A lone tryptophan sits in a β-strand of the target, flanked by valines and an aspartate, with short helices and loops on either side. This surface is the binding site on a precorrin-2 dehydrogenase/sirohydrochlorin ferrochelatase family protein from an unclassified Thiomicrorhabdus, and the sequence may cover just one domain. The binder is an antibody Fv. Nothing here is measured: every structure and binding effect is a computational prediction.

Target sequence: MGYLPIWINIKNEHCLVVGGGSIAARRADQFIKAGAIVTVIAPELKSEMKHHLANGDIVWDVDTFSADTMAHLPHPKYVISAIEDDSITQAVFRYCKHHNIPINVAGQAEICDFMLPAIIDL

Starting design: VH: QVQLVQSGGEVKKPGASVKVSCKASGYNSSKLDVSWVRQAPGQGLEWMGWIIDILGEDNYEQKFQGRVTMTTDTSTGTAYMELRSLTSDDTAVYYCARNIVYIVGNNQFLIMVVWGQGTTVTVSS VL: DIQLTQSPDSLAVSLGERATINCKSSQSLVSYKGYLNAFAWYQQKPGQPPKLLIYWASTRASGVPDRFSGSGSGTDFTLTISSLQAEDVAVYYCQQDGNNPYTFGGGTKVDIK

The predicted pose of the binder on its target:
């Protein structure tokens, strides 16, 4: 495991979350709390992500991920894929590798370029 | 690369209707969200309305309410704008533009990212 | 309805010099946390359709040269061309894209001096 813990200032940096479910919402929450500009690509949102939307904490791109949807977004500094559809997950992964964008794929730690540690109260 | 190709120019008499088509080439058919904008000769841009397929919504500028109908056919990747009861004031170039829709809180941001080549409609008696 | 007033109506700038176009909204525009304003700039060259330059007030669209930049928030917005090139001769339009009707400014014609 070649992970180095570092502190990165992502305030006002563009970060992308693909997926609208509860896992995506928890990942988005970490970016939101760090002050990032958070865009969510999903055709629909589940309740936890809708809460982020209602608070004005995310920008919702109402779409399914594709290279076309990415062509009209600012270049993201970090991407999280948190969607169960394997074909969409592979499309997100290939796009990020082609464009040298760090990616985290939820549930597939072995292909992640970075980790989001859980927030634990001591 | 998505491109929008519009139907050819038309000459119409007052009182007639015109239906302009806008076909997305290279479209992968996930959705088709389009704004229509017109430009009278020597004038600026005038937004006419939009249709947002994924939201099942359309919205027209008030001056066009009742005269305009915007539709999409996602099976062909084609958007249509029909303008009825034409007058000479409707002489313009009509553009379709593909929207990207971003939602923030309760607001819809509409970004016209790709434009068609335009369709000239001339209304003369 | 939100009205957008562009200034100047036209300007002439020497090649390589800075061009500045202003757009004033009749009311504050919708934004994401004050950062991403529902505001865009378009370029229209003679005989061509408009082309998106800037969205969210300051984000360059794909393929737009670095000499184009947008700034501003609330009611006051600016498009800057840091070093005017021959191919930048066009009419530039501002637009608010957060409230129906999604109105355009009247346009600013940019020419070479």
């Amino acid at each position: 495991m070649g992970y180095l813990p570092i502190w990165i200032n992502i305030k006002n940096e563009h970060c992308l979350v693909v997926g609208g479910g509860s896992i995506a919402a928890r990942r988005a929450d970490q970016f939101i709390k760090a002050g990032a500009i958070v865009t969510v690509i999903a055709p629909e949102l589940k309740s936890e992500m809708k809460h982020h939307l209602a608070n004005g904490d995310i920008v919702w791109d109402v779409d399914t991920f594709s290279a076309d949807t990415m062509a009209h977004l600012p270049h993201p500094k970090y991407v999280i894929s948190a969607i169960e559809d394997d074909s969409i997950t592979q499309a997100v992964f290939r796009y990020c590798k082609h464009h040298n964008i760090p990616i985290n794929v939820a549930g597939q730690a072995e292909i992640c370029d970075f980790m989001l540690p859980a927030i634990i109260d001591l | 690369q998505v491109q929008l190709v519009q139907s050819g120019g038309e000459v119409k008499k007052p009182g007639a209707s015109v239906k302009v088509s806008c076909k997305a080439s290279g479209y992968n058919s996930s959705k088709l969200d389009v704004s229509w904008v017109r430009q009278a000769p020597g004038q600026g841009l005038e937004w006419m309305g939009w249709i947002i397929d994924i939201l099942g919504e359309d919205n027209y500028e008030q001056k066009f309410q009742g005269r305009v109908t915007m539709t999409t056919d996602t099976s062909t990747g084609t958007a249509y704008m029909e303008l009825r009861s034409l007058t000479s004031d409707d002489t313009a170039v009509y553009y379709c533009a593909r929207n990207i829709v971003y939602i923030v809180g309760n607001n819809q941001f509409l970004i016209m990212v790709v434009w068609g080549q335009g369709t000239t409609v001339t209304v003369s008696s | 309805d939100i009205q957008l007033t562009q200034s100047p109506d036209s300007l002439a700038v020497s090649l390589g010099e800075r061009a500045t176009i202003n757009c004033k909204s009749s009311q504050s525009l919708v934004s994401y946390k004050g950062y991403l304003n529902a505001f865009a700039w378009y370029q229209q060259k003679p005989g061509q359709p408009p082309k998106l330059l800037i969205y969210w007030a300051s984000t360059r669209a794909s393929g737009v040269p670095d000499r184009f930049s947008g700034s501003g928030s609330g009611t006051d917005f600016t498009l800057t061309i840091s070093s005017l090139q021959a191919e930048d001769v066009a009419v530039y339009y501002c637009q608010q894209d957060g409230n129906n009707p999604y109105t355009f400014g009247g346009g600013t014609k940019v020419d070479i001096k």

Numbering runs sequentially along each chain and follows no antibody scheme. Each trial edits the baseline, the best design so far, and an edit is carried forward only if it improves on that design.

## Trial 1: heavy-chain Gly105Ala

Heavy-chain Gly105, in CDR-H3, only grazes target Leu53 and Gly56. Taken on its own, Gly105Ala appears to be neutral for predicted binding, and the baseline stays. The alanine brushes the same residues and target Ala54, while light-chain Leu36 loses contact with target Ile37. There seems to be room for a methyl group, but little for it to grip.

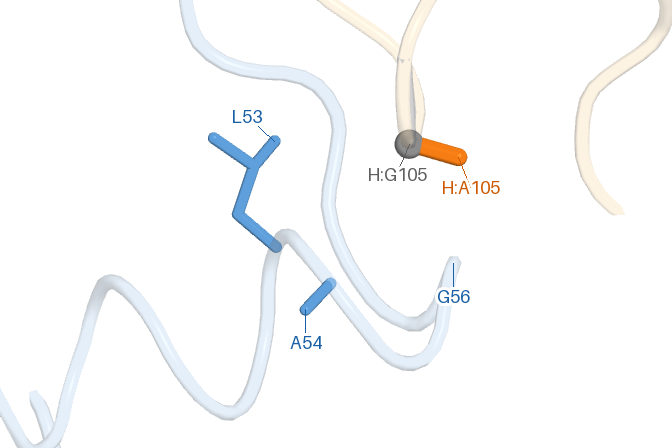
Heavy-chain Gly105Ala beside target Leu53, Ala54 and Gly56, with the old side chain gray, the new one orange and target residues blue. Dashes in these pictures mark polar contacts in a single prediction; only those that persist from model to model count as bonds in the text.

## Trial 2: heavy-chain Ile103Pro

Heavy-chain Ile103, in CDR-H3, rests against target Leu53, Trp60 and Val62, and forms a backbone-to-backbone hydrogen bond with Trp60. Under Ile103Pro, predicted affinity goes down sharply. The variant cannot be placed on the target with confidence, so any explanation is tentative. Proline lacks an amide hydrogen and constrains the backbone, which could prevent pairing with the target strand.

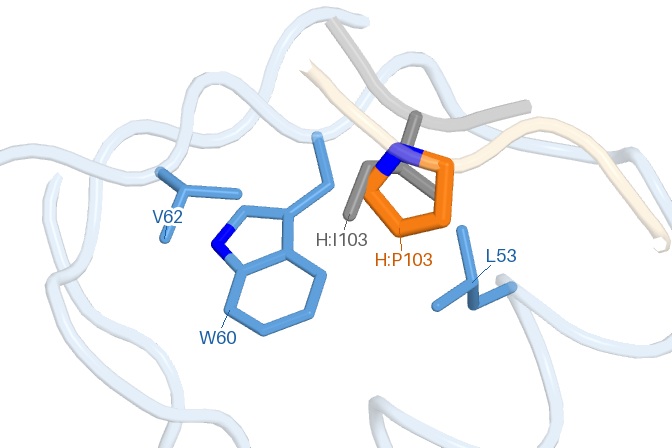
Heavy-chain Ile103Pro laid onto the earlier design's pose, with target Leu53, Trp60 and Val62.

## Trial 3: light-chain Tyr55Asp

Light-chain Tyr55, a framework residue, hydrogen-bonds to the backbone of target His72 and lies against Pro74. With Tyr55Asp, the binder is predicted to underperform the baseline. Aspartate also hydrogen-bonds to His72 but does not cover Pro74. Light-chain Trp56 loses Pro74 too, and light-chain Leu36 loses target Ile37. A small charged group is probably a poor substitute for an aromatic face against proline.

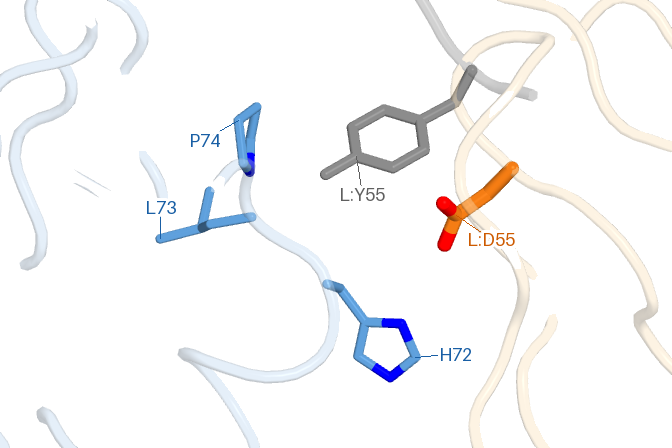
Light-chain Tyr55Asp with target His72, Leu73 and Pro74.

## Trial 4: heavy-chain Ile103Thr

Threonine keeps the β-branching of heavy-chain Ile103, which touches target Leu53, Trp60 and Val62, but is smaller and more polar. As a result of Ile103Thr, computed affinity decreases. The backbone bond to Trp60 and the packing against Leu53 and Trp60 remain, but the side chain no longer reaches Val62. Heavy-chain Leu55 picks up Val62, and light-chain Lys33 bonds to the backbone of target Ala36. Neither appears to make up for the reduced nonpolar contact at heavy-chain 103.

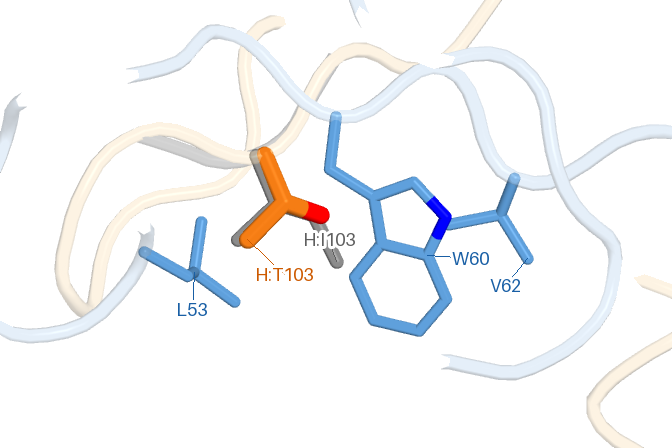
Heavy-chain Ile103Thr with target Leu53, Trp60 and Val62.

## Trial 5: heavy-chain Tyr102Phe

Heavy-chain Tyr102, in CDR-H3, lies across target Val59, Asp61 and Leu73 and hydrogen-bonds to the backbone of His72. In predicted binding, the Tyr102Phe variant is essentially unchanged, so tyrosine stays. Phenylalanine keeps the packing and gives up the hydrogen bond. This suggests that the ring matters more than its hydroxyl.

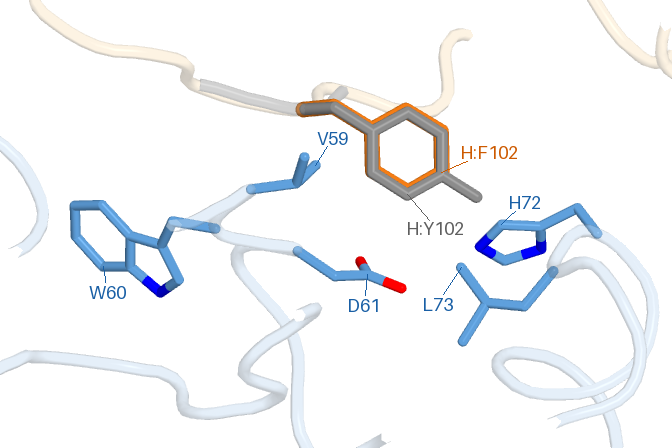
Heavy-chain Tyr102Phe with target Val59, Trp60, Asp61, His72 and Leu73.

## Trial 6: heavy-chain Gly105Pro

This edit puts a rigid ring at heavy-chain Gly105, which lightly brushes target Leu53 and Gly56. By itself, Gly105Pro appears to disfavor binding in the model. Proline makes firmer contact with both residues, so lost packing is not the explanation. Since alanine is tolerated, the cost may lie in proline's restricted backbone or missing amide hydrogen.

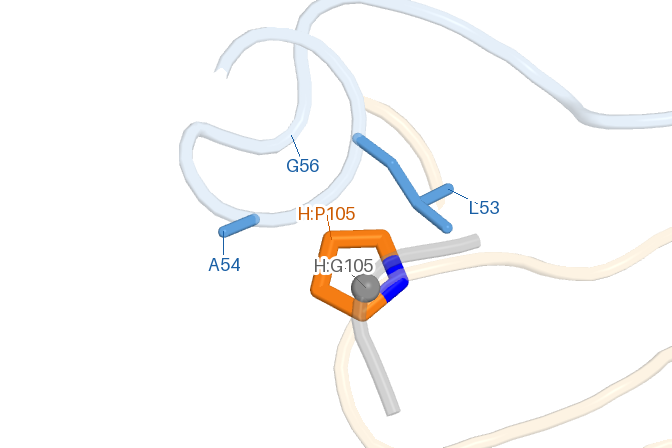
Heavy-chain Gly105Pro with target Leu53, Ala54 and Gly56.

## Trial 7: light-chain Gly34Met

Light-chain Gly34, in CDR-L1, has no stable contact with the target. Under Gly34Met, predicted affinity goes up, and this variant becomes the baseline. Methionine settles against target Ile37, Asp57, Ile58 and Val59, the patch that light-chain Tyr32 covers in the starting design. Tyr32 gives up Ile37 and its hydrogen bonds to the backbone of target Val38 and Asp57.

Light-chain Lys33 now touches target Asn55 and bonds to its backbone, and heavy-chain Leu55 gains target Val62. A flexible nonpolar side chain plausibly suits this largely hydrophobic patch, though the rearranged loop may share the credit.

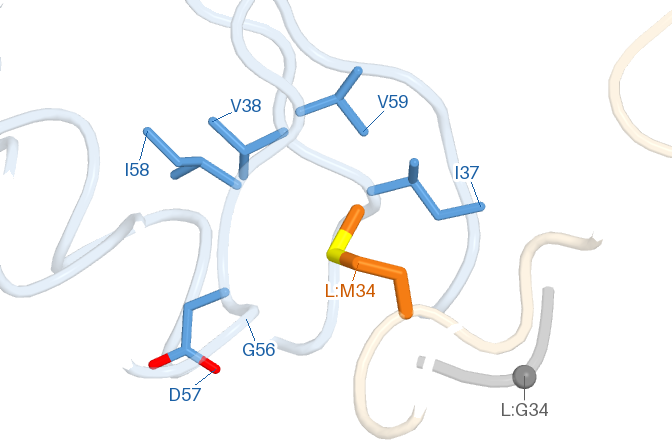
Light-chain Gly34Met, with the old binder laid onto the new pose, beside target Ile37, Val38, Gly56, Asp57, Ile58 and Val59.

## Trial 8: heavy-chain Val104Ile

Heavy-chain Val104, in CDR-H3, sits against target Val59. With Val104Ile, the binder is expected to fall short of the baseline. Isoleucine still touches Val59, and backbone hydrogen bonds appear from heavy-chain Val101 to target Val62 and from heavy-chain Gly105 to target Leu53. These contacts do not explain the decline, though the extra carbon may be awkward to fit.

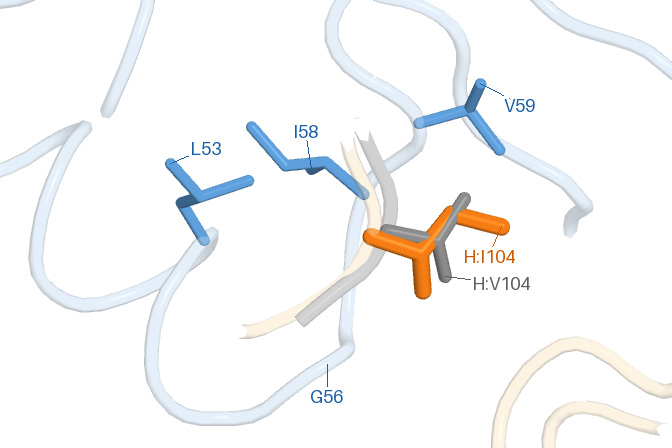
Heavy-chain Val104Ile with target Leu53, Gly56, Ile58 and Val59.

## Trial 9: heavy-chain Ile103Gln

This edit brings a polar amide to heavy-chain Ile103's place against target Leu53, Trp60 and Val62. As a result of Ile103Gln, modelled affinity decreases steeply. Glutamine keeps Leu53, Trp60 and the backbone bond but misses Val62. Heavy-chain Val101 gains a backbone bond to Val62, and light-chain Lys33 stops packing against target Asn55. Putting an amide on this nonpolar surface probably adds a desolvation cost to the lost side-chain contact.

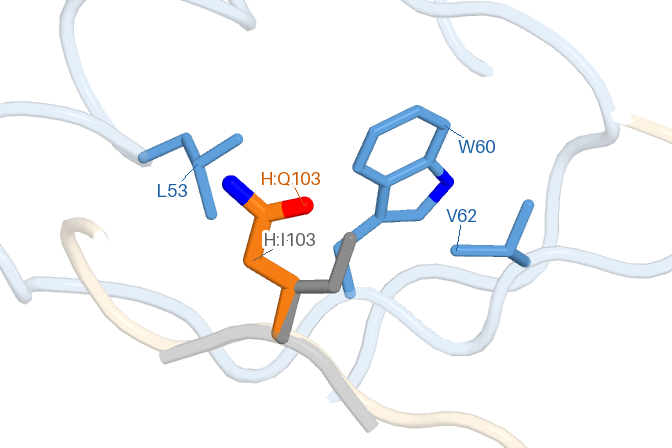
Heavy-chain Ile103Gln with target Leu53, Trp60 and Val62.

## Trial 10: light-chain Ser62Gly

Light-chain Ser62, in CDR-L2, makes only glancing contact with target Ala71. Binding-wise, the Ser62Gly variant is predicted to be impaired. Glycine grazes Ala71 in the same way, and heavy-chain Val101 gains a backbone bond to target Val62. The contacts offer no clear cause, although glycine may loosen the loop.

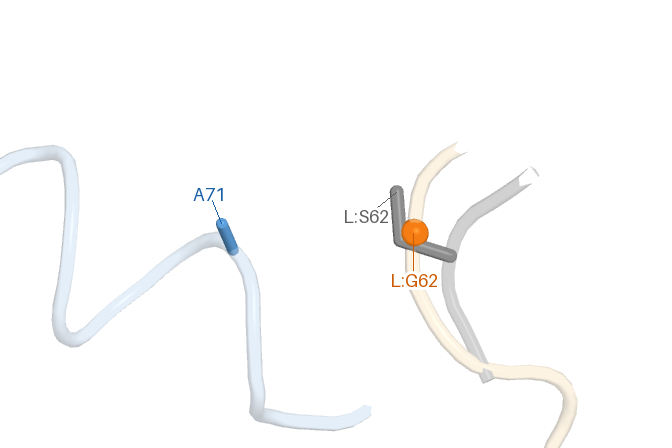
Light-chain Ser62Gly with target Ala71.

## Trial 11: heavy-chain Ile103Met

Methionine offers an unbranched, nonpolar alternative to heavy-chain Ile103, which contacts target Leu53, Trp60 and Val62. Taken alone, Ile103Met appears to weaken computed binding. Like threonine and glutamine, it keeps Leu53, Trp60 and the backbone bond while losing Val62. Hydrophobicity alone seems insufficient, and a shape that meets Val62 may be needed as well.

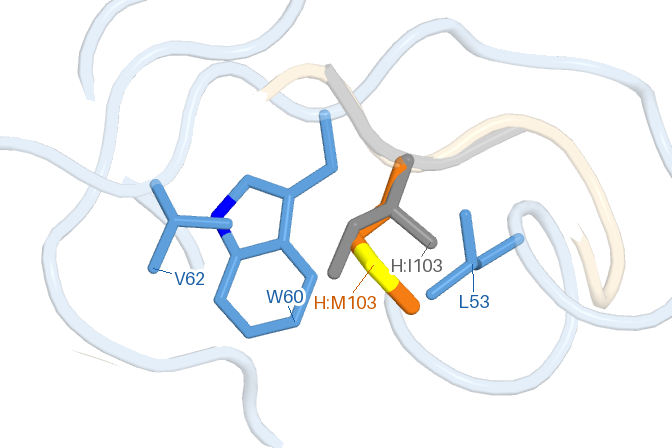
Heavy-chain Ile103Met with target Leu53, Trp60 and Val62.

## Trial 12: light-chain Leu36Phe

Light-chain Leu36, in CDR-L1, touches target Ile37. Under Leu36Phe, expected affinity drops a long way. Phenylalanine finds no lasting target contact. Light-chain Met34 loses target Asp57 and Ile58, and light-chain Lys33 no longer packs against Asn55. The bulkier ring probably disturbs CDR-L1, and new backbone bonds from heavy-chain Val101 and Gly105 to target Val62 and Leu53, respectively, do not compensate.

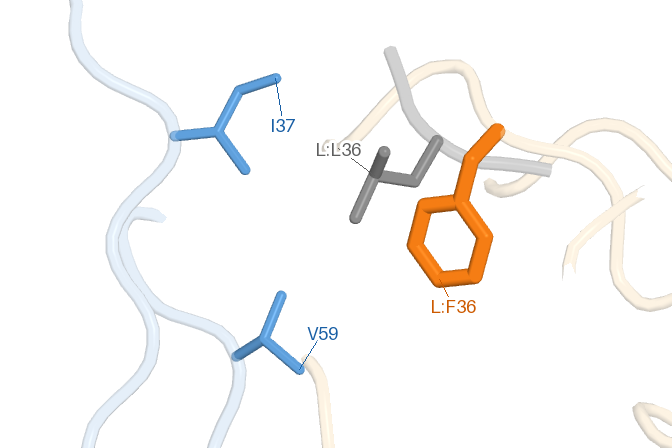
Light-chain Leu36Phe with target Ile37 and Val59.

## Trial 13: heavy-chain Val104Ser

This edit puts a small hydroxyl side chain where heavy-chain Val104 meets target Val59. With Val104Ser, the binder is predicted to trail the baseline by a wide margin. Serine still touches Val59 and hydrogen-bonds to the backbone of target Ile58, while heavy-chain Gly105 bonds to the backbone of target Leu53. However, heavy-chain Leu55 loses target Val62, and light-chain Lys33 loses its packing against target Asn55. Together with the isoleucine result, this suggests a need for a nonpolar group of about valine's size.

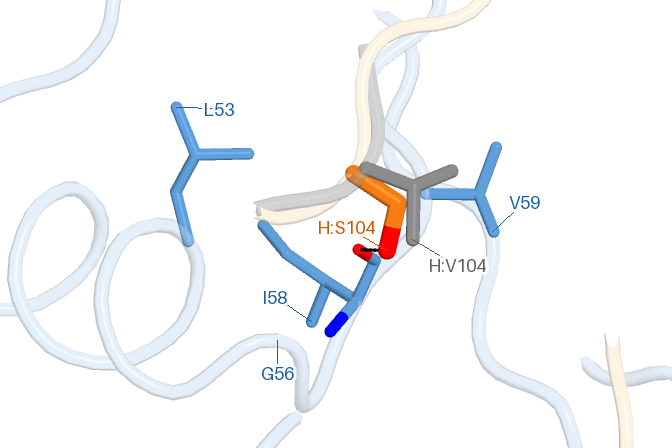
Heavy-chain Val104Ser with target Leu53, Gly56, Ile58 and Val59.

## Trial 14: light-chain Lys33His

In the baseline, light-chain Lys33 of CDR-L1 lies against target Asn55 and Gly56 and hydrogen-bonds to the Asn55 backbone. As a result of Lys33His, predicted affinity decreases. Histidine retains only Gly56, and light-chain Met34 loses target Ile58. The shorter, stiffer side chain likely cannot reproduce lysine's hold on the end of the target helix.

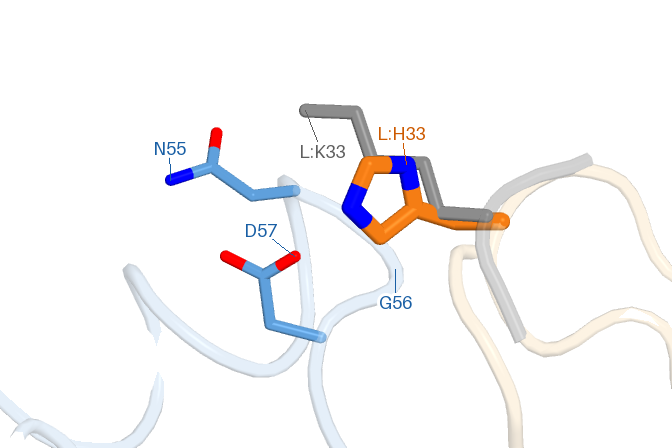
Light-chain Lys33His with target Asn55, Gly56 and Asp57.

## Trial 15: heavy-chain Arg98Tyr

Heavy-chain Arg98, at the base of CDR-H3, forms a salt bridge with target Asp68 in the baseline. In modelled binding, the Arg98Tyr variant is severely impaired. Tyrosine makes no persistent target contact. Packing is also lost between light-chain Lys33 and target Asn55 and between light-chain Met34 and target Ile58, although heavy-chain Gly105 gains a backbone bond to target Leu53. Losing the charge pair is the simplest explanation, but arginine may also support the loop's shape.

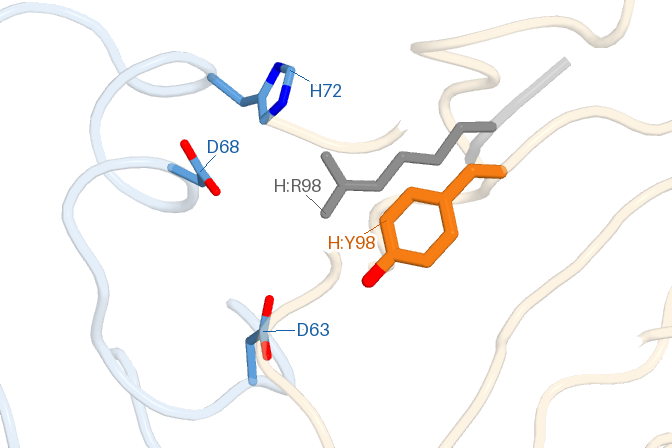
Heavy-chain Arg98Tyr with target Asp63, Asp68 and His72.

## Trial 16: light-chain Tyr32Thr

Light-chain Tyr32, in CDR-L1, rests against target Asn55 in the baseline. On its own, Tyr32Thr appears to disfavor predicted binding. Threonine keeps no regular contact with the target, probably because it is too short to span the distance that the aromatic ring covers.

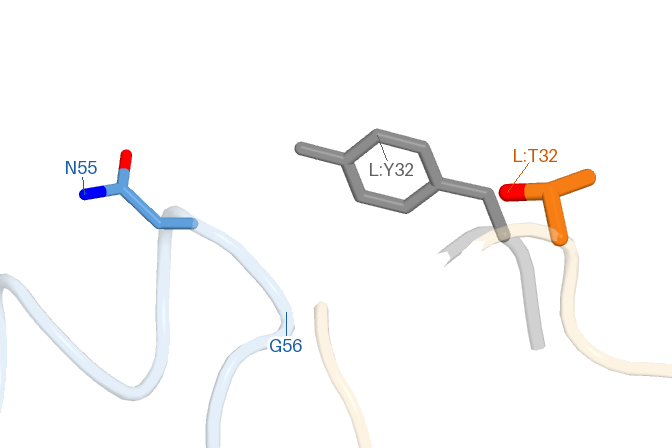
Light-chain Tyr32Thr with target Asn55 and Gly56.

## Trial 17: heavy-chain Ile103Tyr

This edit places an aromatic ring where heavy-chain Ile103 meets target Leu53, Trp60 and Val62. Under Ile103Tyr, computed affinity goes up, and the variant becomes the baseline. Tyrosine keeps the backbone bond to Trp60 and packs against Trp60 and Val62, letting go of Leu53. Light-chain Tyr35 gains packing against target Asn12, while light-chain Leu36 loses target Ile37.

Threonine, glutamine and methionine all keep Leu53 and lose Val62, so Val62 appears to be the more valuable partner. Isoleucine also reaches Val62, so tyrosine's advantage may come from the broader face it offers Trp60.

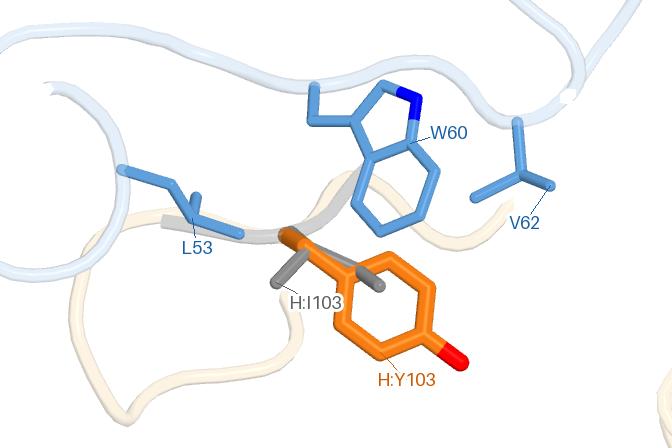
Heavy-chain Ile103Tyr with target Leu53, Trp60 and Val62.

## The resulting design

The best design carries light-chain Gly34Met and heavy-chain Ile103Tyr. It is predicted to bind far better than the starting design, and its interface is modelled with confidence.

Final design: VH: QVQLVQSGGEVKKPGASVKVSCKASGYNSSKLDVSWVRQAPGQGLEWMGWIIDILGEDNYEQKFQGRVTMTTDTSTGTAYMELRSLTSDDTAVYYCARNIVYYVGNNQFLIMVVWGQGTTVTVSS VL: DIQLTQSPDSLAVSLGERATINCKSSQSLVSYKMYLNAFAWYQQKPGQPPKLLIYWASTRASGVPDRFSGSGSGTDFTLTISSLQAEDVAVYYCQQDGNNPYTFGGGTKVDIK

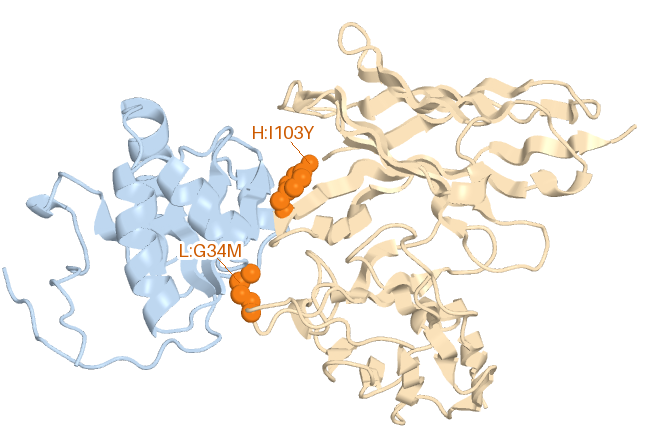
The whole final complex, with the target pale blue, the binder pale orange and the side chains that differ from the start as orange spheres.

## What this target wants

The predictions favor a CDR-H3 that pairs with the target strand from Val59 to Val62. Heavy-chain 103 does best with tyrosine, which bonds to the Trp60 backbone and covers both Trp60 and Val62. Heavy-chain 102 works with either tyrosine or phenylalanine, 104 prefers valine, and 105 accepts glycine or alanine. Heavy-chain Arg98 is favored opposite target Asp68. In the final model, heavy-chain Lys31 also pairs with target Asp63, and heavy-chain Ile100 and Val113 touch target His72, though no trial tests these positions.

On the light chain, the predictions favor methionine at 34 against target Ile37 and Asp57 through Val59, supported by light-chain Tyr32, Lys33 and Leu36. They also favor keeping the aromatic light-chain Tyr55, which lies with light-chain Trp56 against target Pro74.

The predictions disfavor proline at heavy-chain 103 or 105, and threonine, glutamine or methionine at 103. They also disfavor serine or isoleucine at heavy-chain 104, phenylalanine at light-chain 36 and glycine at light-chain 62. Extra hydrogen bonds appear in several variants with weaker predicted binding, so well-fitted packing and a preserved charge pair look like the better guides on this surface.